A glutamate on the face of a helix lies at the centre of the binding site, with charged and hydrophobic neighbours around it. The target is a toxin, possibly just one domain of it, and the binder is an antibody Fv.

Target sequence: MAGYRLTEAAERDIVAIYLEGAGMFGLEQAETYHARLTHAFETLAAYPDMARLRYEIVPPVRIHPCGAHIVIYVVDERGVLIVRVRHRREDWVDDVD

Starting design: VH: QVQLQESGPGLVKPSETLSLTCTVSGFSVGFYSLHWVRQAPGKGLEWLGVIDEDGNYSYNTPFTSRLTISVDTSKNQFSLKLSSVTAADTAVYYCARSYHFYLDHWGQGTLVTVSS VL: EIVLTQSPDFQSVTPKEKVTITCRASQSVGQLLHWYQQKPDQSPKLLIKHAILLQSGIPSRFSGSGSGTDFTLTINSLEAEDAATYYCQQKEGKIWTFGQGTKLEIK

Backbone model:
């Protein structure tokens, strides 16, 4: 049982990242990177407030870097919700809702 | 251990209401969507409906007038009521859970026979 | 509503044989196509999610491929316990749909 939740969009992001990584670098590397992302989510679940709220984004979100990606999340009464996982060089500001 | 278990009467008379309960363990119903799926003898899987973690329902079109899915979070249970049954409703009924896109855990199934 | 059509409906197979089952969607589902195995007198079991990702505990002889409308489940070296009915599934919006099933039987 995970200490975090994913939106449908975040799950799609993670699957797309895995598929791209498998195609570019092979399955072993894709599995390794997937494990790194999962570990980041577990860390956020354990320390929900480690990233500050970004009020310049509407609605406000928290951002945690992991490898080539950023993990966009919020904290609600149910705990950590992973909203999106986006590449650092993408225009993601409009994807957070 | 994630588990789902169906329970209820195995025999229902035509025109009456079929009522089943699914008891779940190993997870919180607040994190998952909860489904009913049935399978007539020798036939394929037929999705009946779902209730999500926020209490919103979705029912397969043929069942919208007859089907009710409800949840009791205090008992970690959810239920099926299917009204006005006929012999065509004879099937094995499964409860299952999903997280977003697929049904990752299923109950054992329970056979319900609709017969006079 | 999206219709999933599987082929074949039935296939008689020999152990150690490579077996291929297909699922065709009436509209694109991207990678959101999932496979289940149902052994006789058992409940369905998730095999493959998102077209290619093996569920935990599933033997590596199972694999999936495809995207868009055309999807394939492959069993690379069939074992006797793989005799079962296989279903594909998708979700669009709030509606969940299964294919009609493909039954594999040992010769």
């Amino acid at each position: 049982m995970a200490g975090y939740r994913l939106t449908e969009a975040a799950e799609r992001d993670i699957v797309a990242i895995y598929l791209e990584g498998a195609g570019m670098f092979g399955l072993e590397q894709a599995e390794t990177y997937h494990a790194r992302l999962t570990h980041a989510f577990e860390t956020l679940a354990a320390y929900p407030d480690m990233a500050r709220l970004r009020y310049e984004i509407v609605p406000p979100v928290r951002i945690h870097p992991c490898g080539a990606h950023i993990v966009i999340y919020v904290v609600d009464e149910r705990g950590v919700l992973i909203v999106r996982v986006r590449h650092r060089r993408e225009d993601w500001v409009d994807d957070v809702d | 251990q994630v588990q789902l278990q169906e329970s209820g009467p195995g025999l229902v008379k035509p025109s009456e209401t079929l009522s089943l309960t699914c008891t779940v363990s190993g997870f919180s119903v607040g994190f998952y969507s909860l489904h009913w799926v049935r399978q007539a003898p020798g036939k394929g899987l037929e999705w009946l409906g779902v209730i999500d973690e926020d209490g919103n329902y979705s029912y397969n079109t043929p069942f919208t007038s007859r089907l009710t899915i409800s949840v009791d979070t205090s008992k970690n249970q959810f239920s099926l009521k299917l009204s006005s049954v006929t012999a065509a409703d004879t099937a094995v009924y499964y409860c299952a859970r999903s997280y977003h896109f697929y049904l990752d855990h299923w109950g054992q199934g329970t056979l319900v026979t609709v017969s006079s | 509503e999206i219709v999933l059509t599987q082929s074949p409906d039935f296939q008689s197979v020999t152990p150690k044989e490579k077996v291929t089952i297909t699922c065709r969607a009436s509209q694109s589902v991207g990678q959101l196509l999932h496979w289940y195995q149902q052994k006789p007198d058992q409940s369905p079991k998730l095999l493959i999610k998102h077209a290619i990702l093996l569920q935990s505990g599933i033997p590596s002889r199972f694999s999936g491929s495809g995207s868009g409308t055309d999807f394939t489940l492959t069993i690379n070296s069939l074992e006797a316990e793989d005799a079962a009915t296989y279903y594909c599934q998708q979700k669009e919006g709030k509606i969940w749909t299964f294919g009609q099933g493909t039954k594999l039987e040992i010769k």

All structures and binding changes here come from a model's predictions, not from measurement. Numbering is sequential along each chain, and residues not marked heavy-chain or light-chain belong to the target. Each edit is made on the running best, initially the starting design.

## Design 1: heavy-chain Y99N

Problem: Heavy-chain Tyr99, in CDR-H3, rests against Leu6 and hydrogen-bonds to its backbone. Sort Y99N into one of three bins: stronger binder, weaker binder, or no change.

Solution: Weaker binder, by prediction. The model cannot place this variant confidently, but asparagine may be too short to reach Leu6.

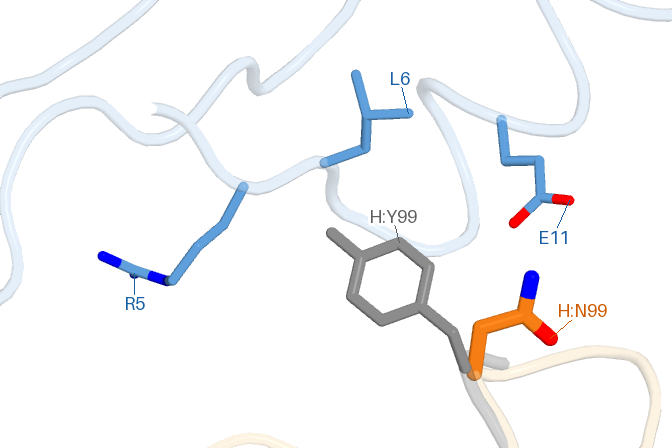
Heavy-chain Y99N is laid onto the earlier pose, with the old side chain gray, the new one orange, and target Arg5, Leu6 and Glu11 blue. These views use one predicted model apiece and draw its polar contacts as dashes; the discussion ignores those that don't recur across predictions.

## Design 2: light-chain H50L

Problem: Light-chain His50, in CDR-L2, hydrogen-bonds to the central glutamate, Glu11, and touches Val15. Is H50L neutral for binding?

Solution: No, it is predicted to be highly detrimental. No reliable pose emerges. Leucine cannot hydrogen-bond to Glu11, which probably contributes.

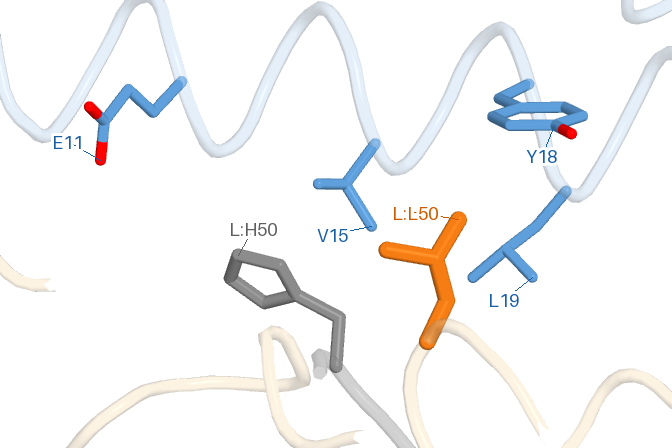
Light-chain H50L is shown with Glu11, Val15, Tyr18 and Leu19.

## Design 3: heavy-chain F101L

Problem: Heavy-chain Phe101, in CDR-H3, lies across Glu8, Glu11 and Arg12. Does the antibody bind better with F101L?

Solution: No, predicted binding is far worse. The new contacts are uncertain, but a flat ring may cover these long helix side chains better than leucine can.

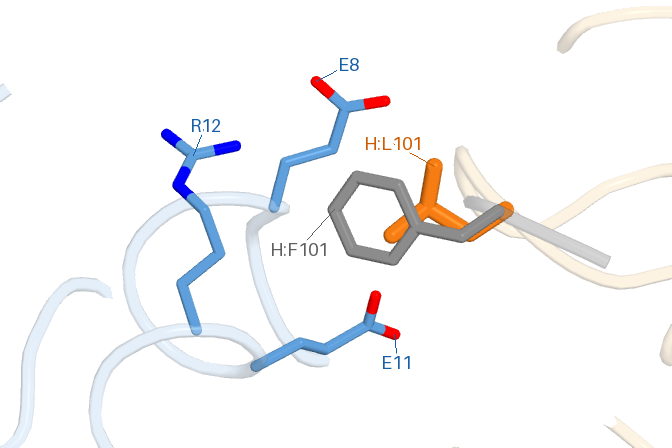
Heavy-chain F101L is shown with Glu8, Glu11 and Arg12.

## Design 4: light-chain H50G

Problem: H50G removes the light-chain side chain that meets Glu11 and Val15. Is this variant predicted to bind more strongly?

Solution: No, it appears to bind more weakly. Its placement is unresolved, though glycine presumably gives up both the hydrogen bond and the packing.

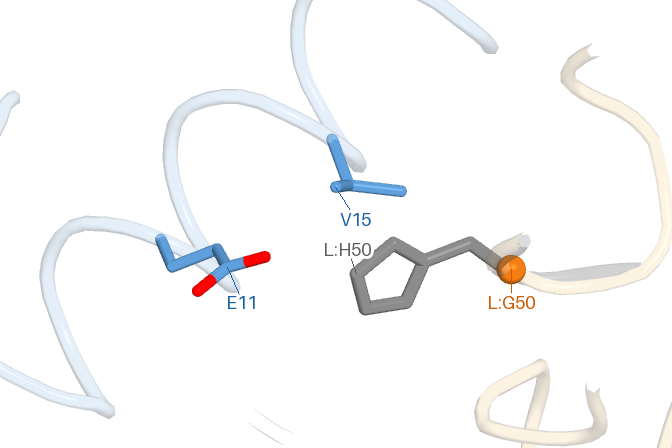
Light-chain H50G is laid onto the earlier pose beside Glu11 and Val15.

## Design 5: light-chain H50I

Problem: H50I puts a branched hydrocarbon in place of the same light-chain partner of Glu11 and Val15. Would this be a stronger or a weaker candidate?

Solution: Much weaker, the model suggests, with no dependable pose. Isoleucine and leucine both cost more than glycine, so nonpolar bulk near Glu11 may be worse than an empty space.

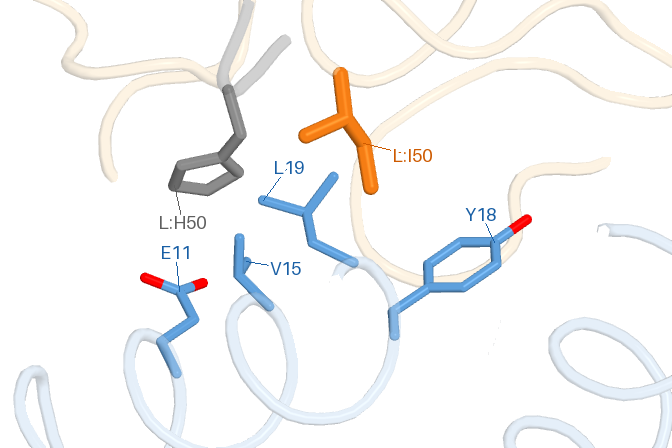
Light-chain H50I is shown with Glu11, Val15, Tyr18 and Leu19.

## Design 6: heavy-chain F101T

Problem: F101T exchanges the heavy-chain ring over Glu8, Glu11 and Arg12 for a small polar group. Is the result a stronger binder, a weaker binder, or no change?

Solution: A far weaker binder is predicted, and its pose is uncertain. Like leucine, threonine probably lacks the breadth to cover this patch.

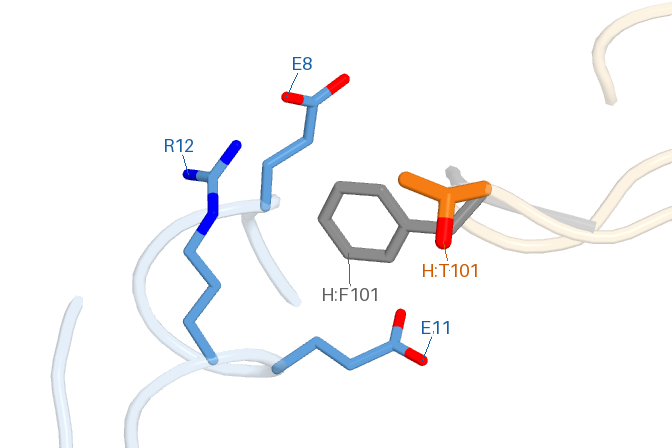
Heavy-chain F101T is laid onto the earlier pose beside Glu8, Glu11 and Arg12.

## Design 7: heavy-chain G30Q

Problem: Heavy-chain Gly30, in CDR-H1, only grazes Arg78 in a target loop. Is G30Q a neutral change?

Solution: No, it is computed to be detrimental. Without a trustworthy pose, the contacts do not explain why. The starting design remains the running best.

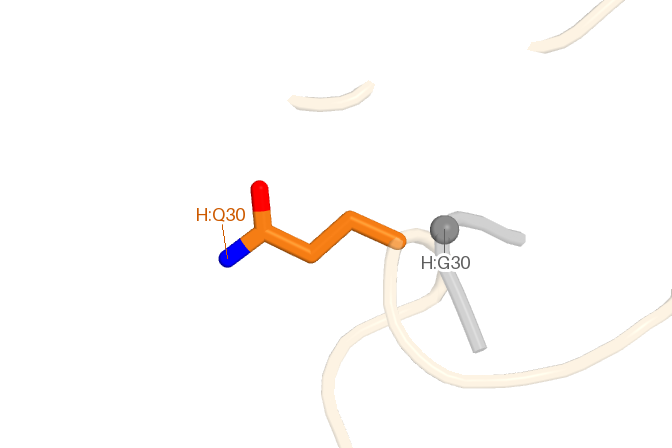
Heavy-chain G30Q is shown with no target residue close enough to draw.

## Design 8: heavy-chain E53H

Problem: Heavy-chain Glu53, in CDR-H2, makes only glancing contact with Arg78. Does the antibody bind better with E53H?

Solution: Yes, far better in the prediction, and E53H enters the running best. The histidine lies against Arg5, hydrogen-bonds to the Leu6 backbone and makes a backbone hydrogen bond with Arg78. It may suit this strand because it can donate a hydrogen bond, which a charged glutamate side chain cannot.

The pose also shifts. Heavy-chain Gly30 gains a backbone hydrogen bond to Arg78, and heavy-chain Phe31 meets Gly3 and Tyr4. Heavy-chain His100 loses its bond to the Leu6 backbone and its contact with Thr7 and Glu8.

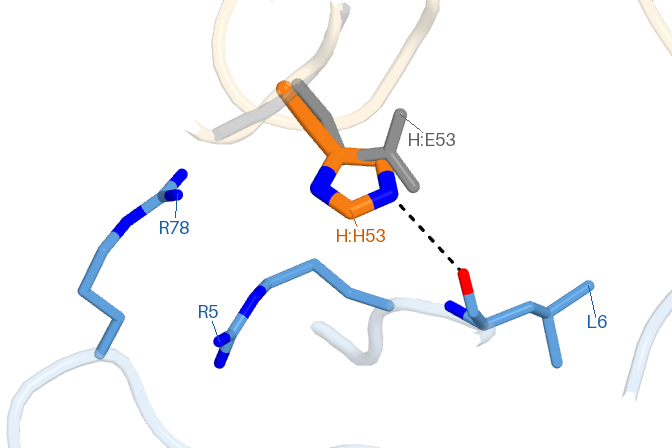
Heavy-chain E53H is shown with Arg5, Leu6 and Arg78, the old binder laid onto the new pose.

## Design 9: heavy-chain F101L

Problem: In the shifted pose, heavy-chain Phe101 covers Val15 as well as Glu8, Glu11 and Arg12. Is F101L now predicted to strengthen binding?

Solution: No, it appears to weaken it greatly. Leucine reaches only Glu8 and Arg12. Heavy-chain His100 loses packing and a hydrogen bond with Glu11, and heavy-chain Tyr99 loses packing against His34, although light-chain Ile52 gains Leu19. The ring seems to support its neighbours as well as cover the helix.

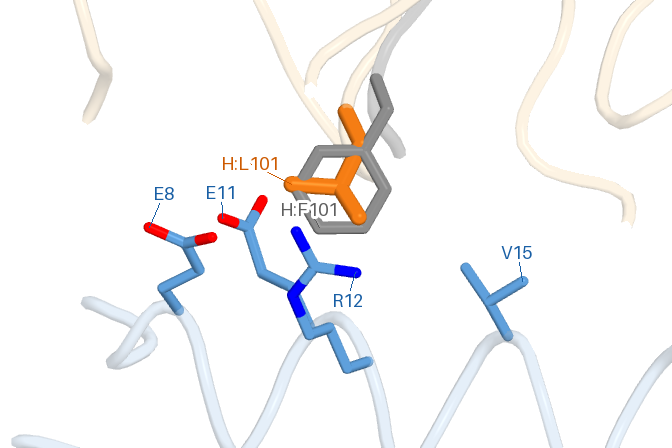
Heavy-chain F101L is shown with Glu8, Glu11, Arg12 and Val15.

## Design 10: heavy-chain D54L

Problem: Heavy-chain Asp54, in CDR-H2, forms salt bridges with Arg5 and Arg78. Would D54L make a stronger or a weaker candidate?

Solution: Far weaker, according to the model, which settles on no clear pose. The likely cause is that leucine leaves both arginines without their negative partner.

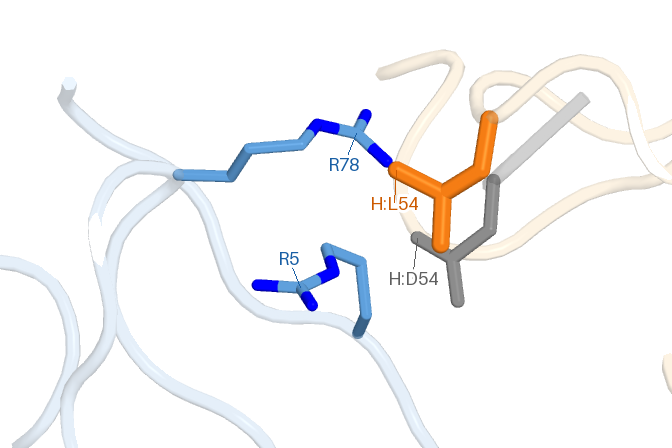
Heavy-chain D54L is laid onto the earlier pose beside Arg5 and Arg78.

## Design 11: heavy-chain F31N

Problem: Heavy-chain Phe31, in CDR-H1, lies along Gly3, Tyr4 and Arg5. Where does F31N belong: stronger binder, weaker binder, or no change?

Solution: Weaker binder, as modelled. Asparagine merely brushes Met1 and Ala2, while heavy-chain Tyr99 loses packing against His34 and heavy-chain Phe101 against Val15. A broad ring probably helps seat the target's N-terminal stretch.

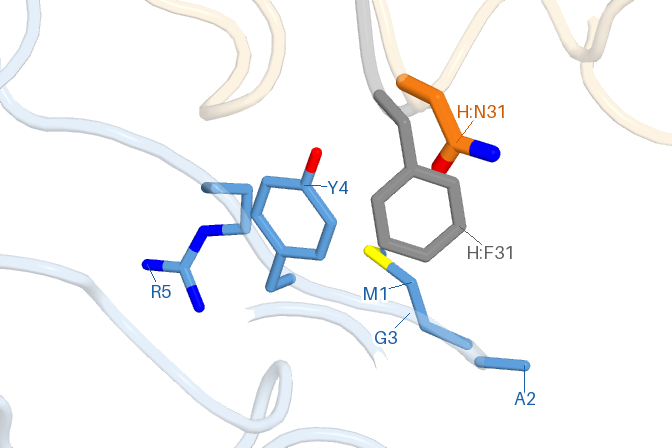
Heavy-chain F31N is shown with Met1, Ala2, Gly3, Tyr4 and Arg5.

## Design 12: heavy-chain D54I

Problem: D54I substitutes isoleucine for the heavy-chain aspartate that pairs with Arg5 and Arg78. Is this neutral as far as binding goes?

Solution: No, it is expected to be very detrimental, and the pose is unreliable. Both hydrophobic replacements fare badly, which suggests that the missing charge matters more than their shape.

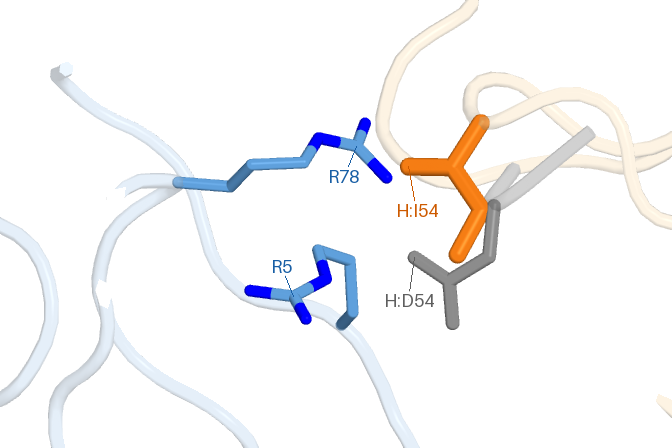
Heavy-chain D54I is laid onto the earlier pose beside Arg5 and Arg78.

## Design 13: light-chain L53V

Problem: Light-chain Leu53, in CDR-L2, sits against Tyr18 and Leu19, further along the helix. Does the antibody bind better with L53V?

Solution: Yes, predicted binding is better, and L53V is carried forward. Valine keeps only Tyr18, while heavy-chain Tyr32 gains contact with Ala2. The shorter side chain may fit more easily, but the contacts offer no clear explanation.

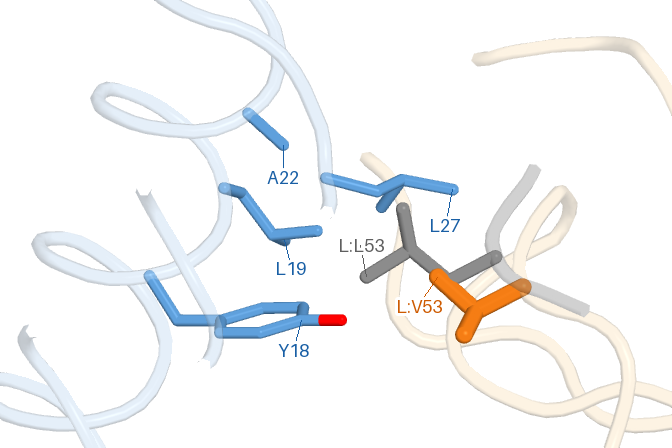
Light-chain L53V is shown with Tyr18, Leu19, Ala22 and Leu27.

## Design 14: heavy-chain H100L

Problem: Heavy-chain His100, in CDR-H3, hydrogen-bonds to Glu11 and His34 and rests against Glu11 and Val15. Its backbone also bonds to Glu11. Is the H100L variant predicted to bind more strongly?

Solution: Yes, it appears to, and it becomes the running best. Leucine keeps the backbone bond and the packing, and it also reaches Ile14. The side-chain hydrogen bonds disappear, as does the contact between heavy-chain Tyr32 and Ala2. Covering hydrophobic Ile14 and Val15 apparently outweighs these losses.

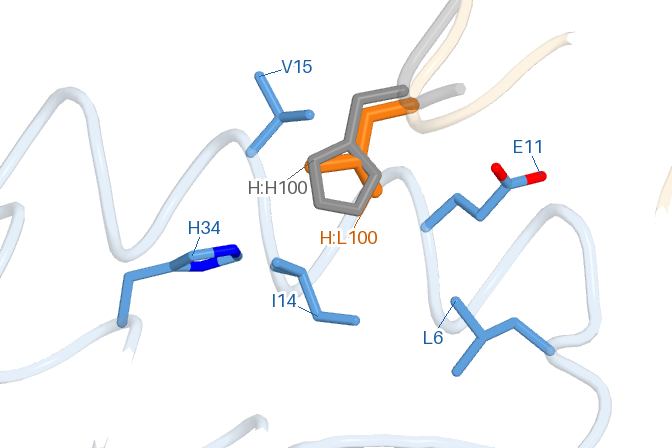
Heavy-chain H100L is shown with Leu6, Glu11, Ile14, Val15 and His34.

## Design 15: heavy-chain L100A

Problem: Heavy-chain Leu100 now nestles against Glu11, Ile14 and Val15. Would L100A make a stronger or a weaker candidate?

Solution: Weaker, the prediction suggests. Alanine retains the backbone bond to Glu11 but loses the packing, although heavy-chain Tyr99 gains packing against His34. This supports the idea that the position needs enough hydrophobic bulk to reach the helix.

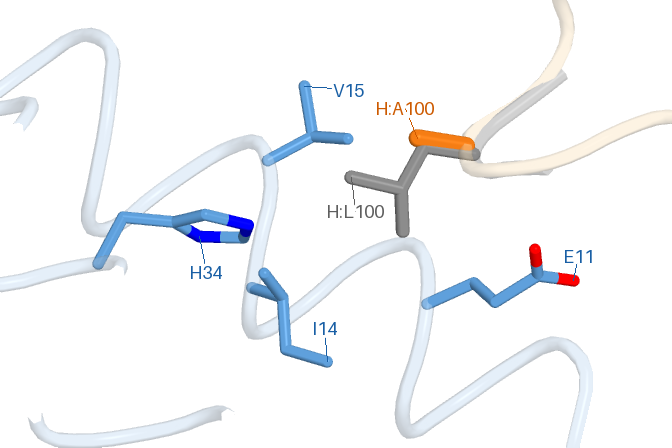
Heavy-chain L100A is shown with Glu11, Ile14, Val15 and His34.

## Design 16: heavy-chain H53N

Problem: Heavy-chain His53 touches Arg5, bonds to the Leu6 backbone and has a backbone hydrogen bond with Arg78. Classify H53N as a stronger binder, a weaker binder, or no change.

Solution: Essentially no change is predicted, so the running best keeps histidine. Asparagine preserves those contacts and adds a backbone hydrogen bond with Arg5. Heavy-chain Tyr99 gains packing against His34, and light-chain Lys91 no longer sits near the like charge of Arg12. Hydrogen bonding seems to matter more here than a ring.

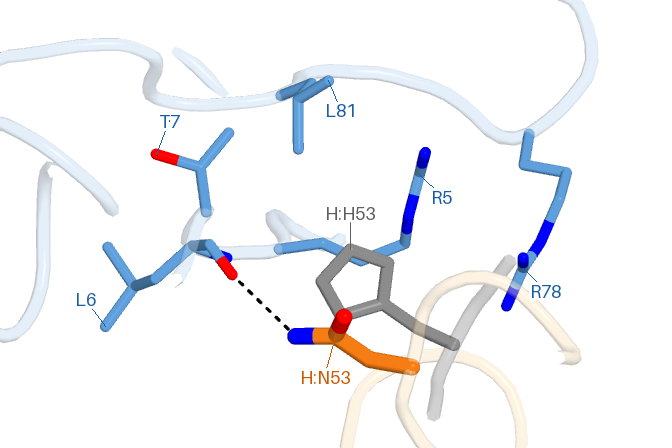
Heavy-chain H53N is shown with Arg5, Leu6, Thr7, Arg78 and Leu81.

## Design 17: heavy-chain G30S

Problem: Heavy-chain Gly30 now just skims Arg5 and Arg78. Is G30S neutral for binding?

Solution: Yes, about neutral in the model, and the running best keeps glycine. Serine makes only faint contact with Arg5. This edge position may tolerate a small side chain better than glutamine, though the two edits are made on different backgrounds.

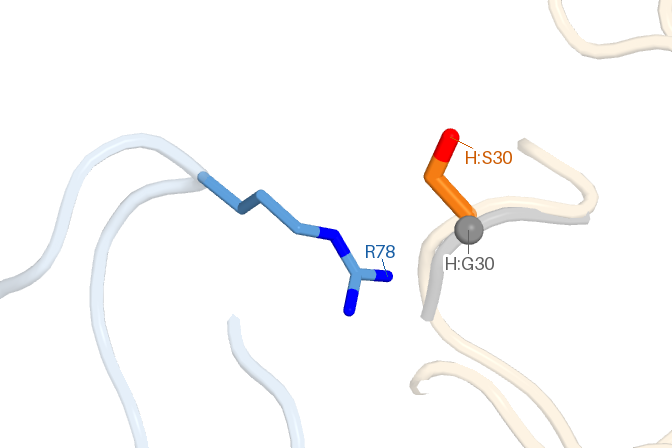
Heavy-chain G30S is shown with Arg78.

## The overall best design

The best design carries heavy-chain E53H+H100L and light-chain L53V, and it is predicted to bind far better than the starting design.

Final sequence: VH: QVQLQESGPGLVKPSETLSLTCTVSGFSVGFYSLHWVRQAPGKGLEWLGVIDHDGNYSYNTPFTSRLTISVDTSKNQFSLKLSSVTAADTAVYYCARSYLFYLDHWGQGTLVTVSS VL: EIVLTQSPDFQSVTPKEKVTITCRASQSVGQLLHWYQQKPDQSPKLLIKHAIVLQSGIPSRFSGSGSGTDFTLTINSLEAEDAATYYCQQKEGKIWTFGQGTKLEIK

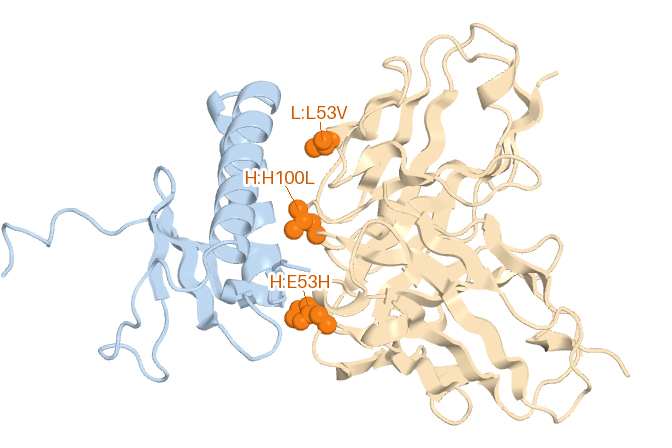
The whole final complex shows the target in pale blue, the binder in pale orange, and the side chains that differ from the start as orange spheres.

## What this target wants from a binder

Along the helix, the predictions favor hydrophobic cover of the appropriate size. Heavy-chain Phe101 spreads an aromatic ring over Glu8, Glu11, Arg12 and Val15, heavy-chain Leu100 reaches Ile14 and Val15, and the compact light-chain Val53 meets Tyr18. Light-chain His50 is preferred to every replacement tried, although in the final pose it lies against Val15 and Leu19 and no longer bonds to Glu11.

Around the N-terminal strand and Arg78, they favor a negative charge at heavy-chain 54, a neutral hydrogen-bonding histidine or asparagine at heavy-chain 53, and an aromatic ring at heavy-chain 31. Heavy-chain Tyr99, which ends up bonded to His34, also appears worth keeping. Light-chain Gln31 touches Leu19 and light-chain Lys91 pairs with Glu8, but neither is tested.

The predictions argue against shrinking the interface aromatics, trimming heavy-chain 100 to alanine, placing glutamine at heavy-chain 30, or putting leucine or isoleucine at heavy-chain 54 or light-chain 50.